# Mutations in a minibinder against the small subunit of acetolactate synthase

The target is the small subunit of acetolactate synthase from a TACK group archaeon, or possibly one domain of it.

Target sequence: MSEEVYDFVVMDSKSRVTIPLKIRKILGLREGMKLLLIANSSKKELRIIPLLELQAKVYRLRIVMSDRPGVLARAASLLAEERVDLIMTESRTIRRGETAEWVIVADLSNCQLDVSALVERIKSLEFVKSVEITQMGYKPERGM

Starting binder: HERELEHEVEVWRNKDGKVVVRLRVRHEGEWYEAERVLDTDSPNEIAAAMLMAAMELAAEIGIDYRAVPIVDRSEPGGPARLEFEMYETPPSQ

This is the structural model for those sequences.
């Protein structure tokens, strides 16, 4: 069990906070890092997970499928084959015994397929009913 | 509203060098258990195994569920860390 380090900050009028230097040092945070924010509304907590790759391309996939572990297993194998790295994932019942939802936050930086090809591969799996994808945290380059 | 389920997750290598993922969930005073055996130690596949075990247990218990593995790769040069949360969700949603 590691010791907790704490500090507190004041949110400004633009909803910004500065992460204190001591905390940045402990967590290895650097300028330009992408941070995944996970809000847990039940606990009223915000978790911040730094992404090590400065050029990480993070996507959210939502897969609706039959409520069977075998379907999830096939989808997971496909993502692994295509070098899609899972960061956070969630499955839930939509209708018990019929449909489930699998939401995936993933880093596609090492994926050789373009996004539309990856989506089509997932859609082609048996018992997958729909696939949605959104790029998360994308920040276009300015000035050019 | 969803309710967090008491659970235990264990991941280890067996004698054959395979990765075993065991999920135990407590519901109404009873423990339910599922295991998955993997040929890989990929964090992706371990997270997926946790989900598959959760789906199996939810079906056995007869509940709607939400399960959340998190793969934390924030440690430079270190291994991925895996976390897991599981909830019973209201039916008919």
């Amino acid at each position: 069990m590691s010791e907790e380090v704490y500090d507190f900050v004041v949110m400004d009028s633009k909803s910004r906070v500065t992460i204190p230097l001591k905390i940045r040092k402990i967590l290895g945070l650097r300028e330009g890092m992408k941070l995944l924010l996970i809000a847990n509304s039940s606990k009223k907590e915000l978790r911040i997970i730094p992404l090590l790759e400065l050029q990480a391309k993070v996507y959210r996939l939502r897969i609706v499928m039959s409520d069977r572990p075998g379907v999830l297993a096939r989808a997971a194998s496909l993502l692994a084959e295509e070098r899609v790295d899972l960061i956070m994932t969630e499955s839930r019942t939509i209708r018990r015994g019929e449909t489930a939802e699998w939401v995936i936050v993933a880093d596609l930086s090492n994926c050789q397929l373009d996004v539309s090809a990856l989506v089509e591969r997932i859609k082609s799996l048996e018992f997958v009913k729909s696939v949605e994808i959104t790029q998360m945290g994308y920040k276009p380059e300015r000035g050019m | 509203h969803e309710r967090e389920l008491e659970h235990e997750v264990e991941v280890w290598r067996n004698k054959d060098g395979k990765v075993v993922v065991r999920l135990r969930v407590r519901h109404e005073g009873e423990w339910y258990e599922a295991e998955r055996v993997l040929d890989t130690d990929s964090p992706n596949e371990i997270a997926a195994a946790m989900l598959m075990a959760a789906m199996e247990l939810a079906a056995e218990i007869g509940i709607d569920y939400r399960a959340v593995p998190i793969v934390d790769r924030s440690e430079p040069g270190g291994p991925a860390r895996l976390e897991f949360e599981m909830y019973e969700t209201p039916p008919s949603q």

The site centres on a target strand (Leu86 to Ile94), a helix (Val71 to Ala80) and the loop leading into that helix (Asp67 to Gly70). The 93-residue binder meets it mainly through its first helix and fourth strand. All structures and outcomes here come from computational prediction and assessment of the interface, not from measurement. Each candidate mutates the running best, initially the starting binder, and is compared with it.

## Mutation to Asp52

Aspartate in place of Met52 ranks better and is carried forward. The methionine, on the binder's helix, rests against target Pro69 and Ala73, whereas aspartate hydrogen-bonds to the backbone of target Gly70 and Leu72. A helix's first turn exposes backbone NH groups, which probably suits a carboxylate.

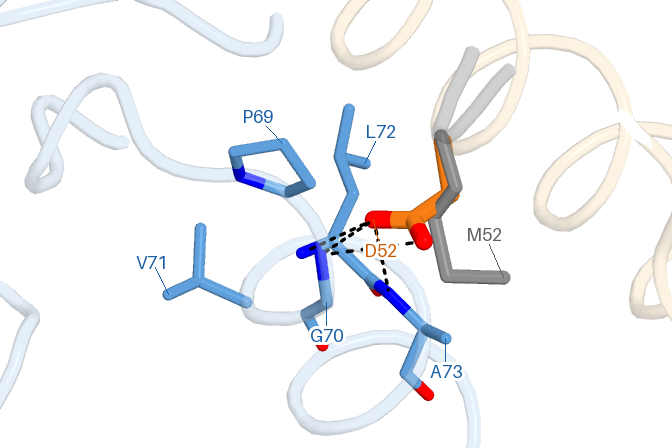
Aspartate (orange) in place of Met52 (gray), with target Pro69 to Ala73 (blue). The close-ups each come from a single predicted structure, whose polar contacts are dashed; the text counts only contacts that most of the models share.

## Ser2, Ala66 and Lys83

Serine in place of Glu2, alanine in place of Arg66 and lysine in place of Glu83 together underperform in silico. The binder loses, respectively, a hydrogen bond to target Ser42 and salt bridges to target Glu90 and Arg47. Any of these losses could contribute.

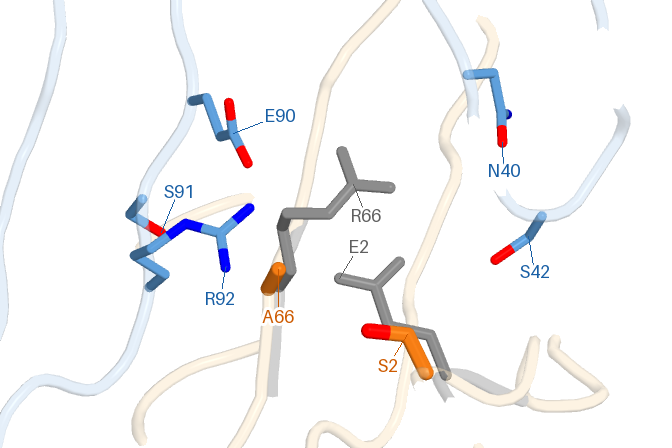
Alanine and serine in place of Arg66 and Glu2, with target Ser42, Glu90 and Arg92.

## Lys4

Lysine in place of Glu4 leaves the ranking about unchanged. This loop position gives up its salt bridge to target Lys43, which therefore seems dispensable.

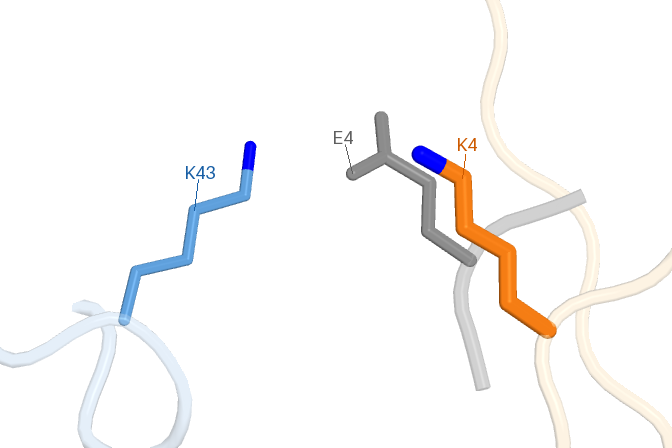
Lysine in place of Glu4, with target Lys43.

## Val69 and His72

With valine in place of Pro69 and histidine in place of Asp72, the candidate outperforms the running best in silico and succeeds it. Where proline leans on target Thr89, valine makes a backbone hydrogen bond, plausibly because it has the NH that proline lacks. His72 only grazes target Arg47 and Ile49, and the aspartate has no lasting contact, but the two strand mutations are not tested separately.

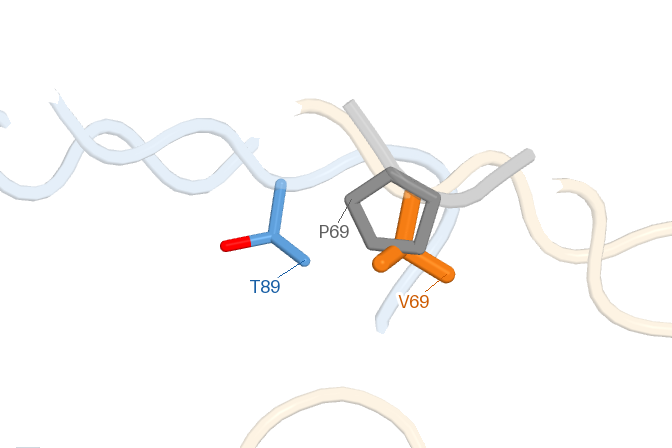
Valine in place of Pro69, with target Thr89.

## Val48, Gln62 and Asn65

Valine in place of Ala48, glutamine in place of Gly62 and asparagine in place of Tyr65 rank about level with the running best. Val48 fills out against target Leu72, Ala76 and Trp102, and Gln62 keeps the backbone bond to target Arg96. Asn65 stays bonded to target Thr93 but loses target Ser91 and Arg92, so gains and losses may cancel.

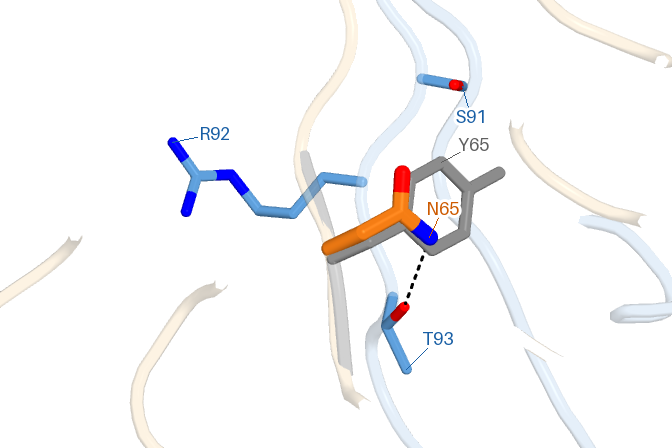
Asparagine in place of Tyr65, with target Ser91 to Thr93.

## Leu42 and Ala55

Leucine in place of Ser42 and alanine in place of Met55 make little difference. Either residue at loop position 42 merely brushes target Ala80. Ala55 gives up the methionine's contacts with target Asp67, Arg68 and Leu72, suggesting that these add little.

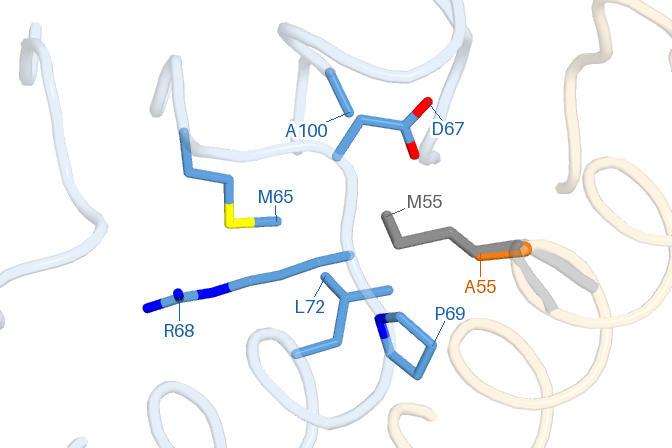
Alanine in place of Met55, with target Asp67, Arg68 and Leu72.

## Glu52 and Glu64

Glutamate in place of both Asp52 and Asp64 ranks about the same. Glu52 bonds to the target backbone from Gly70 through Ala73, preserving the carboxylate's role. Glu64, in a loop, touches target Thr93 and Arg96 but loses the salt bridge to the latter.

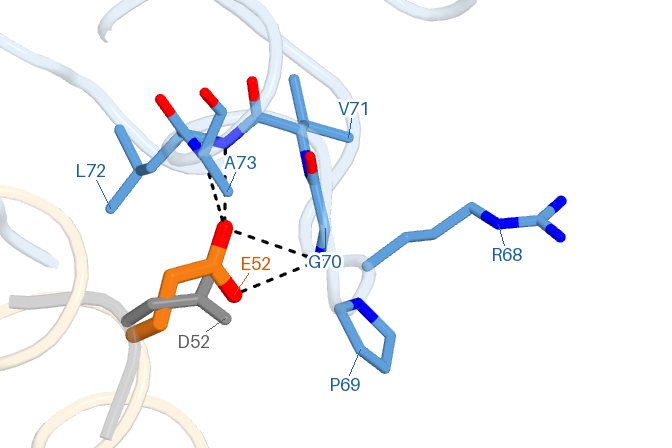
Glutamate in place of Asp52, with target Gly70 to Ala73.

## Lys56

Lysine in place of Glu56 has no clear effect on rank. This helix position loses its contact with target Pro69, apparently a minor one.

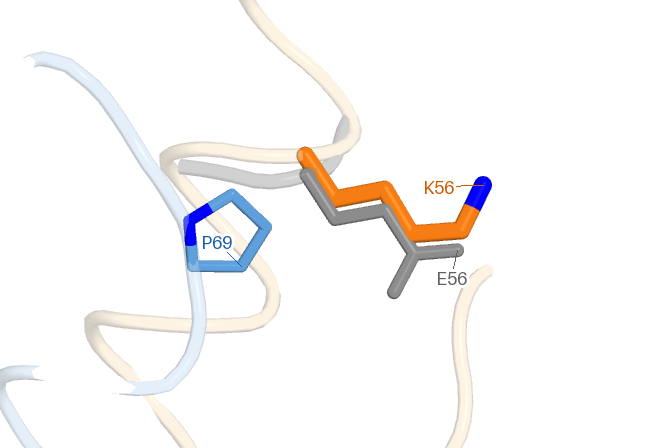
Lysine in place of Glu56, with target Pro69.

## Asn69 and Asp83

Asparagine in place of Val69 and aspartate in place of Glu83 roughly match the running best. The backbone bond to target Thr89 and the salt bridge to target Arg47 both survive, consistent with position 69 working mainly through its backbone.

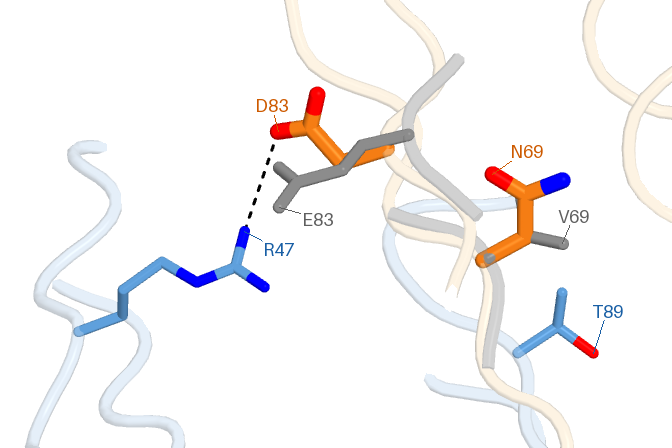
Asparagine and aspartate in place of Val69 and Glu83, with target Thr89 and Arg47.

## Arg18

Arginine in place of Lys18 is essentially neutral. Neither residue, on the binder's second strand, makes sustained contact with the target.

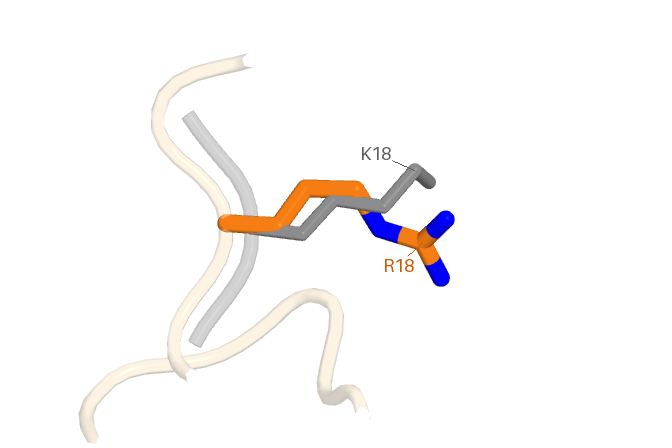
Arginine in place of Lys18, with no target residue near enough to draw.

## Met44, Val46 and Val70

Methionine in place of Asn44, with valine in place of both Ile46 and Ile70, ranks better, and all three join the running best. The asparagine, on the binder's helix, hydrogen-bonds to the backbone of target Val84 and Leu86. Methionine instead settles among target Ala76, Leu79, Ala80, Val84 and Leu86.

Position 46 has no stable contact either way, while Val70 loosens the strand's contact with target Ile38 and Ile49. Covering the nonpolar patch is thus the likeliest source of the gain, although no candidate isolates it.

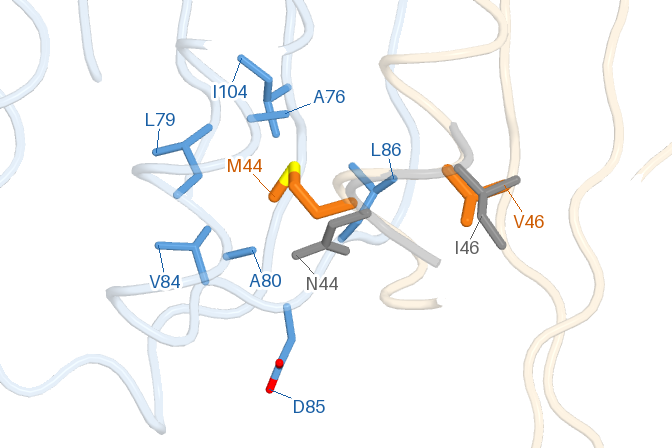
Methionine and valine in place of Asn44 and Ile46, with target Ala76, Leu79, Val84 and Leu86.

## His77 and Asp83

Histidine in place of Gly77 and aspartate in place of Glu83 rank on a par with the running best. The loop loses only a glancing contact with target Glu53, and the shorter acid still reaches target Arg47.

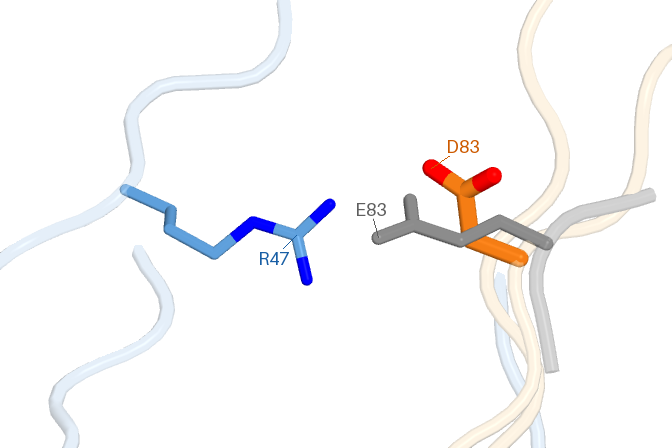
Aspartate in place of Glu83, with target Arg47.

## Met67

With methionine in place of Ala67, the ranking holds steady. Both residues pair with target Ser91 through the backbone, an interaction that needs no large side chain.

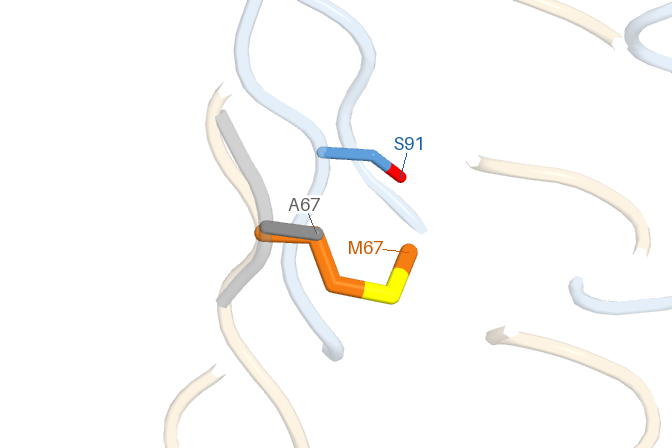
Methionine in place of Ala67, with target Ser91.

## Gln52 and Asn76

Glutamine in place of Asp52 and asparagine in place of Pro76 rank much as before. Glutamine trades hydrogen bonds to the backbone of target Gly70 and Leu72 for one to target Ala73, suggesting that a neutral polar group can serve. Asn76 leaves target Leu52, but the binder's neighbouring Glu75 takes up that contact.

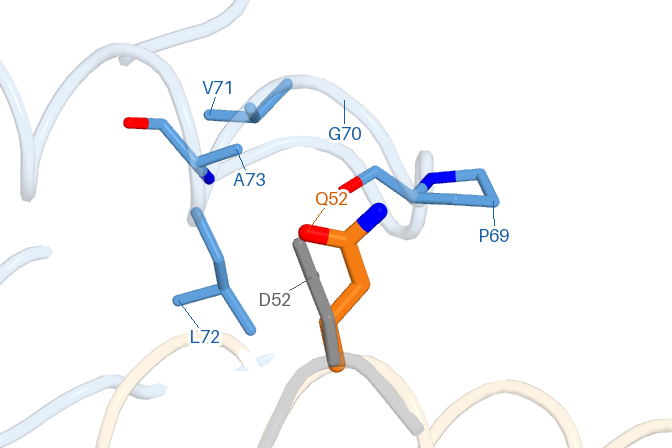
Glutamine in place of Asp52, with target Pro69 to Ala73.

## Thr64 and Asp68

Threonine in place of Asp64 and aspartate in place of Val68 bring no appreciable change. The salt bridge to target Arg96 disappears, and Asp68 sits near the like charge of target Glu90. New contacts, including a salt bridge from binder Glu2 to target Arg92, may compensate.

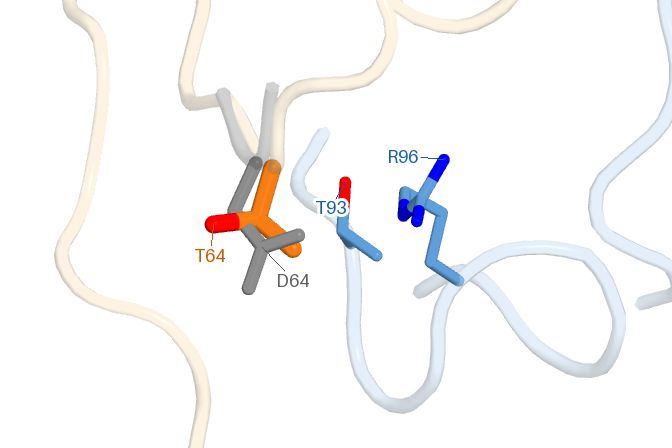
Threonine in place of Asp64, with target Thr93 and Arg96.

## His45, Met52 and Tyr69

Histidine in place of Glu45, methionine in place of Asp52 and tyrosine in place of Val69 rank worse. His45 largely withdraws from the target helix, and Met52 offers only nonpolar contact with target Pro69, Leu72 and Ala73. Tyr69 retains the backbone bond to target Thr89. Losing the aspartate's hydrogen bonds probably matters, given the first candidate, though the other mutations may share the cost.

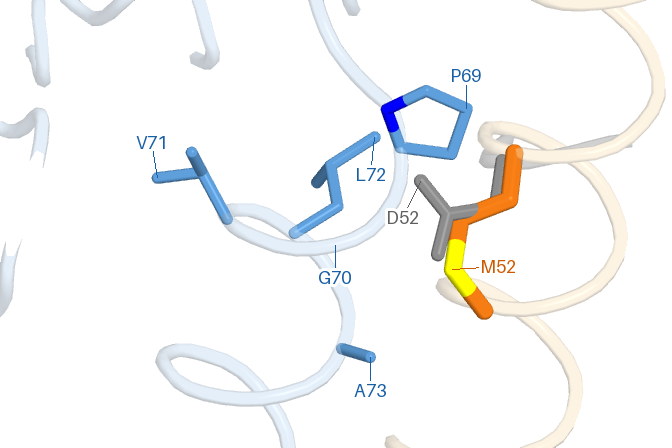
Methionine in place of Asp52, with target Pro69 to Ala73.

## Tyr44, Ile55 and Tyr83

A candidate with tyrosine in place of both Met44 and Glu83, and isoleucine in place of Met55, underperforms in silico. Tyr44 lies against target Asp85 and Leu86, leaving most of the nonpolar patch, and Tyr83 forfeits the salt bridge to target Arg47. Ile55 keeps most of the earlier contacts. The vacated patch is a plausible cause, but the effects cannot be separated.

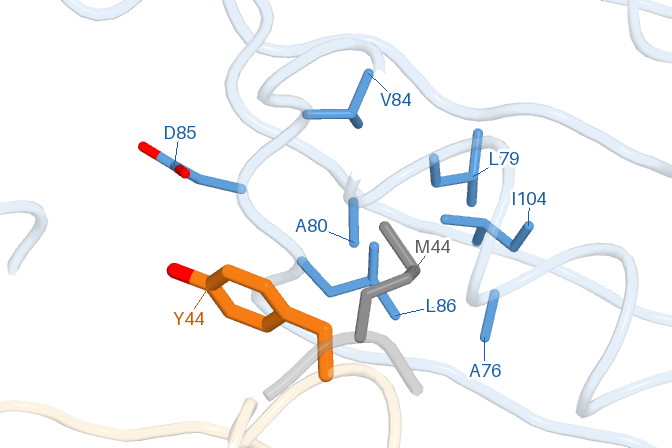
Tyrosine in place of Met44, with target Leu79, Asp85 and Leu86.

## Glu1, Ala41 and Phe44

Glutamate in place of His1, alanine in place of Asp41 and phenylalanine in place of Met44 rank about evenly with the running best. Neither loop position engages the target. Phe44 covers most of the methionine's patch and reaches target Trp102 and Ile104. A ring apparently fits, hinting that tyrosine's hydroxyl is what keeps it out.

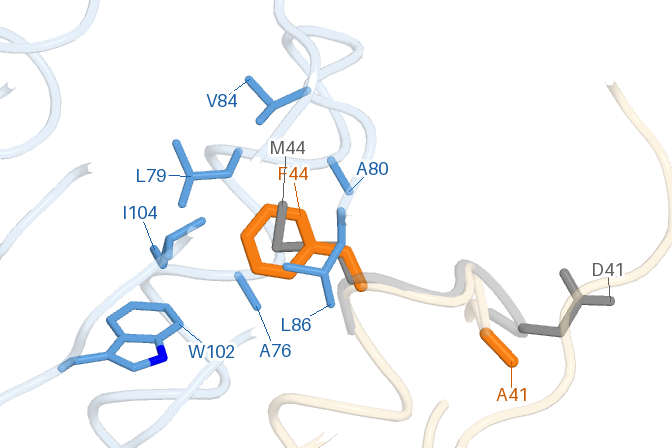
Phenylalanine and alanine in place of Met44 and Asp41, with target Leu79, Trp102 and Ile104.

## Ser83 and Tyr89

Serine in place of Glu83 and tyrosine in place of Thr89 scarcely move the ranking. Ser83 loses the salt bridge to target Arg47, but binder Glu85 forms one, perhaps standing in for it. The binder's loop position 89 has no persistent contact before or after.

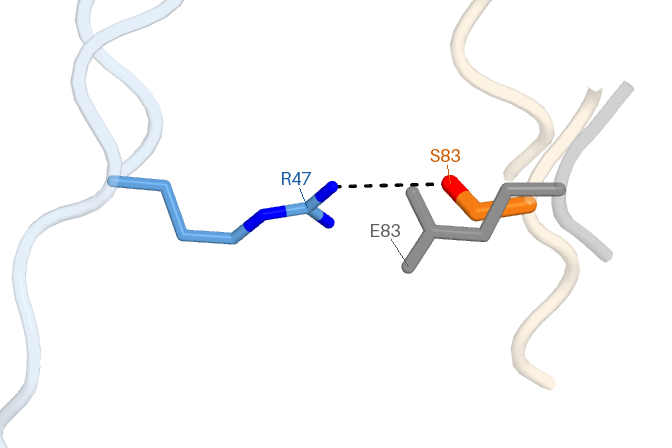
Serine in place of Glu83, with target Arg47.

## What the target wants from a binder

The overall best carries Met44, Val46, Asp52, Val69, Val70 and His72. It ranks far better than the start, and its interface is predicted with confidence.

Final binder: HERELEHEVEVWRNKDGKVVVRLRVRHEGEWYEAERVLDTDSPMEVAAAMLDAAMELAAEIGIDYRAVVVVHRSEPGGPARLEFEMYETPPSQ

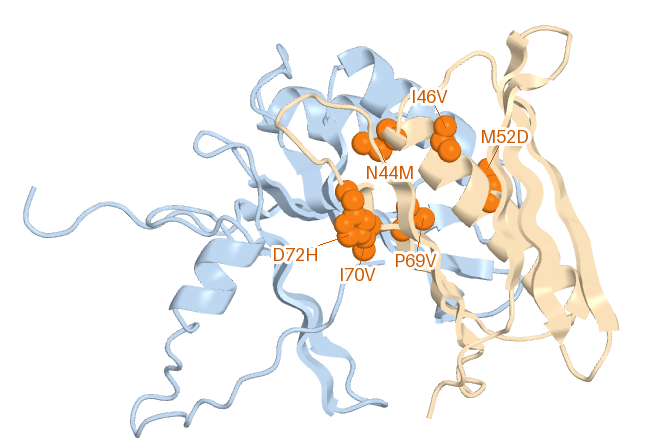
The final complex, with the target pale blue, the binder pale orange and side chains that differ from the start as orange spheres.

On the binder's helix, the predictions favor a hydrophobic side chain at position 44, methionine or phenylalanine, covering target Ala76, Leu79, Val84 and Leu86. At position 52 they favor a hydrogen-bond acceptor facing the start of the target helix. Aspartate has the most direct support, while candidates with glutamate or glutamine rank similarly.

The binder's fourth strand supplies the other half of the modelled interface, with positions 65, 67, 69 and 71 pairing through their backbones with target Thr93, Ser91, Thr89 and Ile87. Several side chains are tolerated at the first three, although 69 probably benefits from a backbone NH. Nearby, binder Arg66 and Glu83 complement target Glu90 and Arg47.

The predictions argue against methionine at 52 and, less certainly because the mutations come in groups, against asparagine or tyrosine at 44, proline at 69, and removing the salt bridges at 66 and 83 together.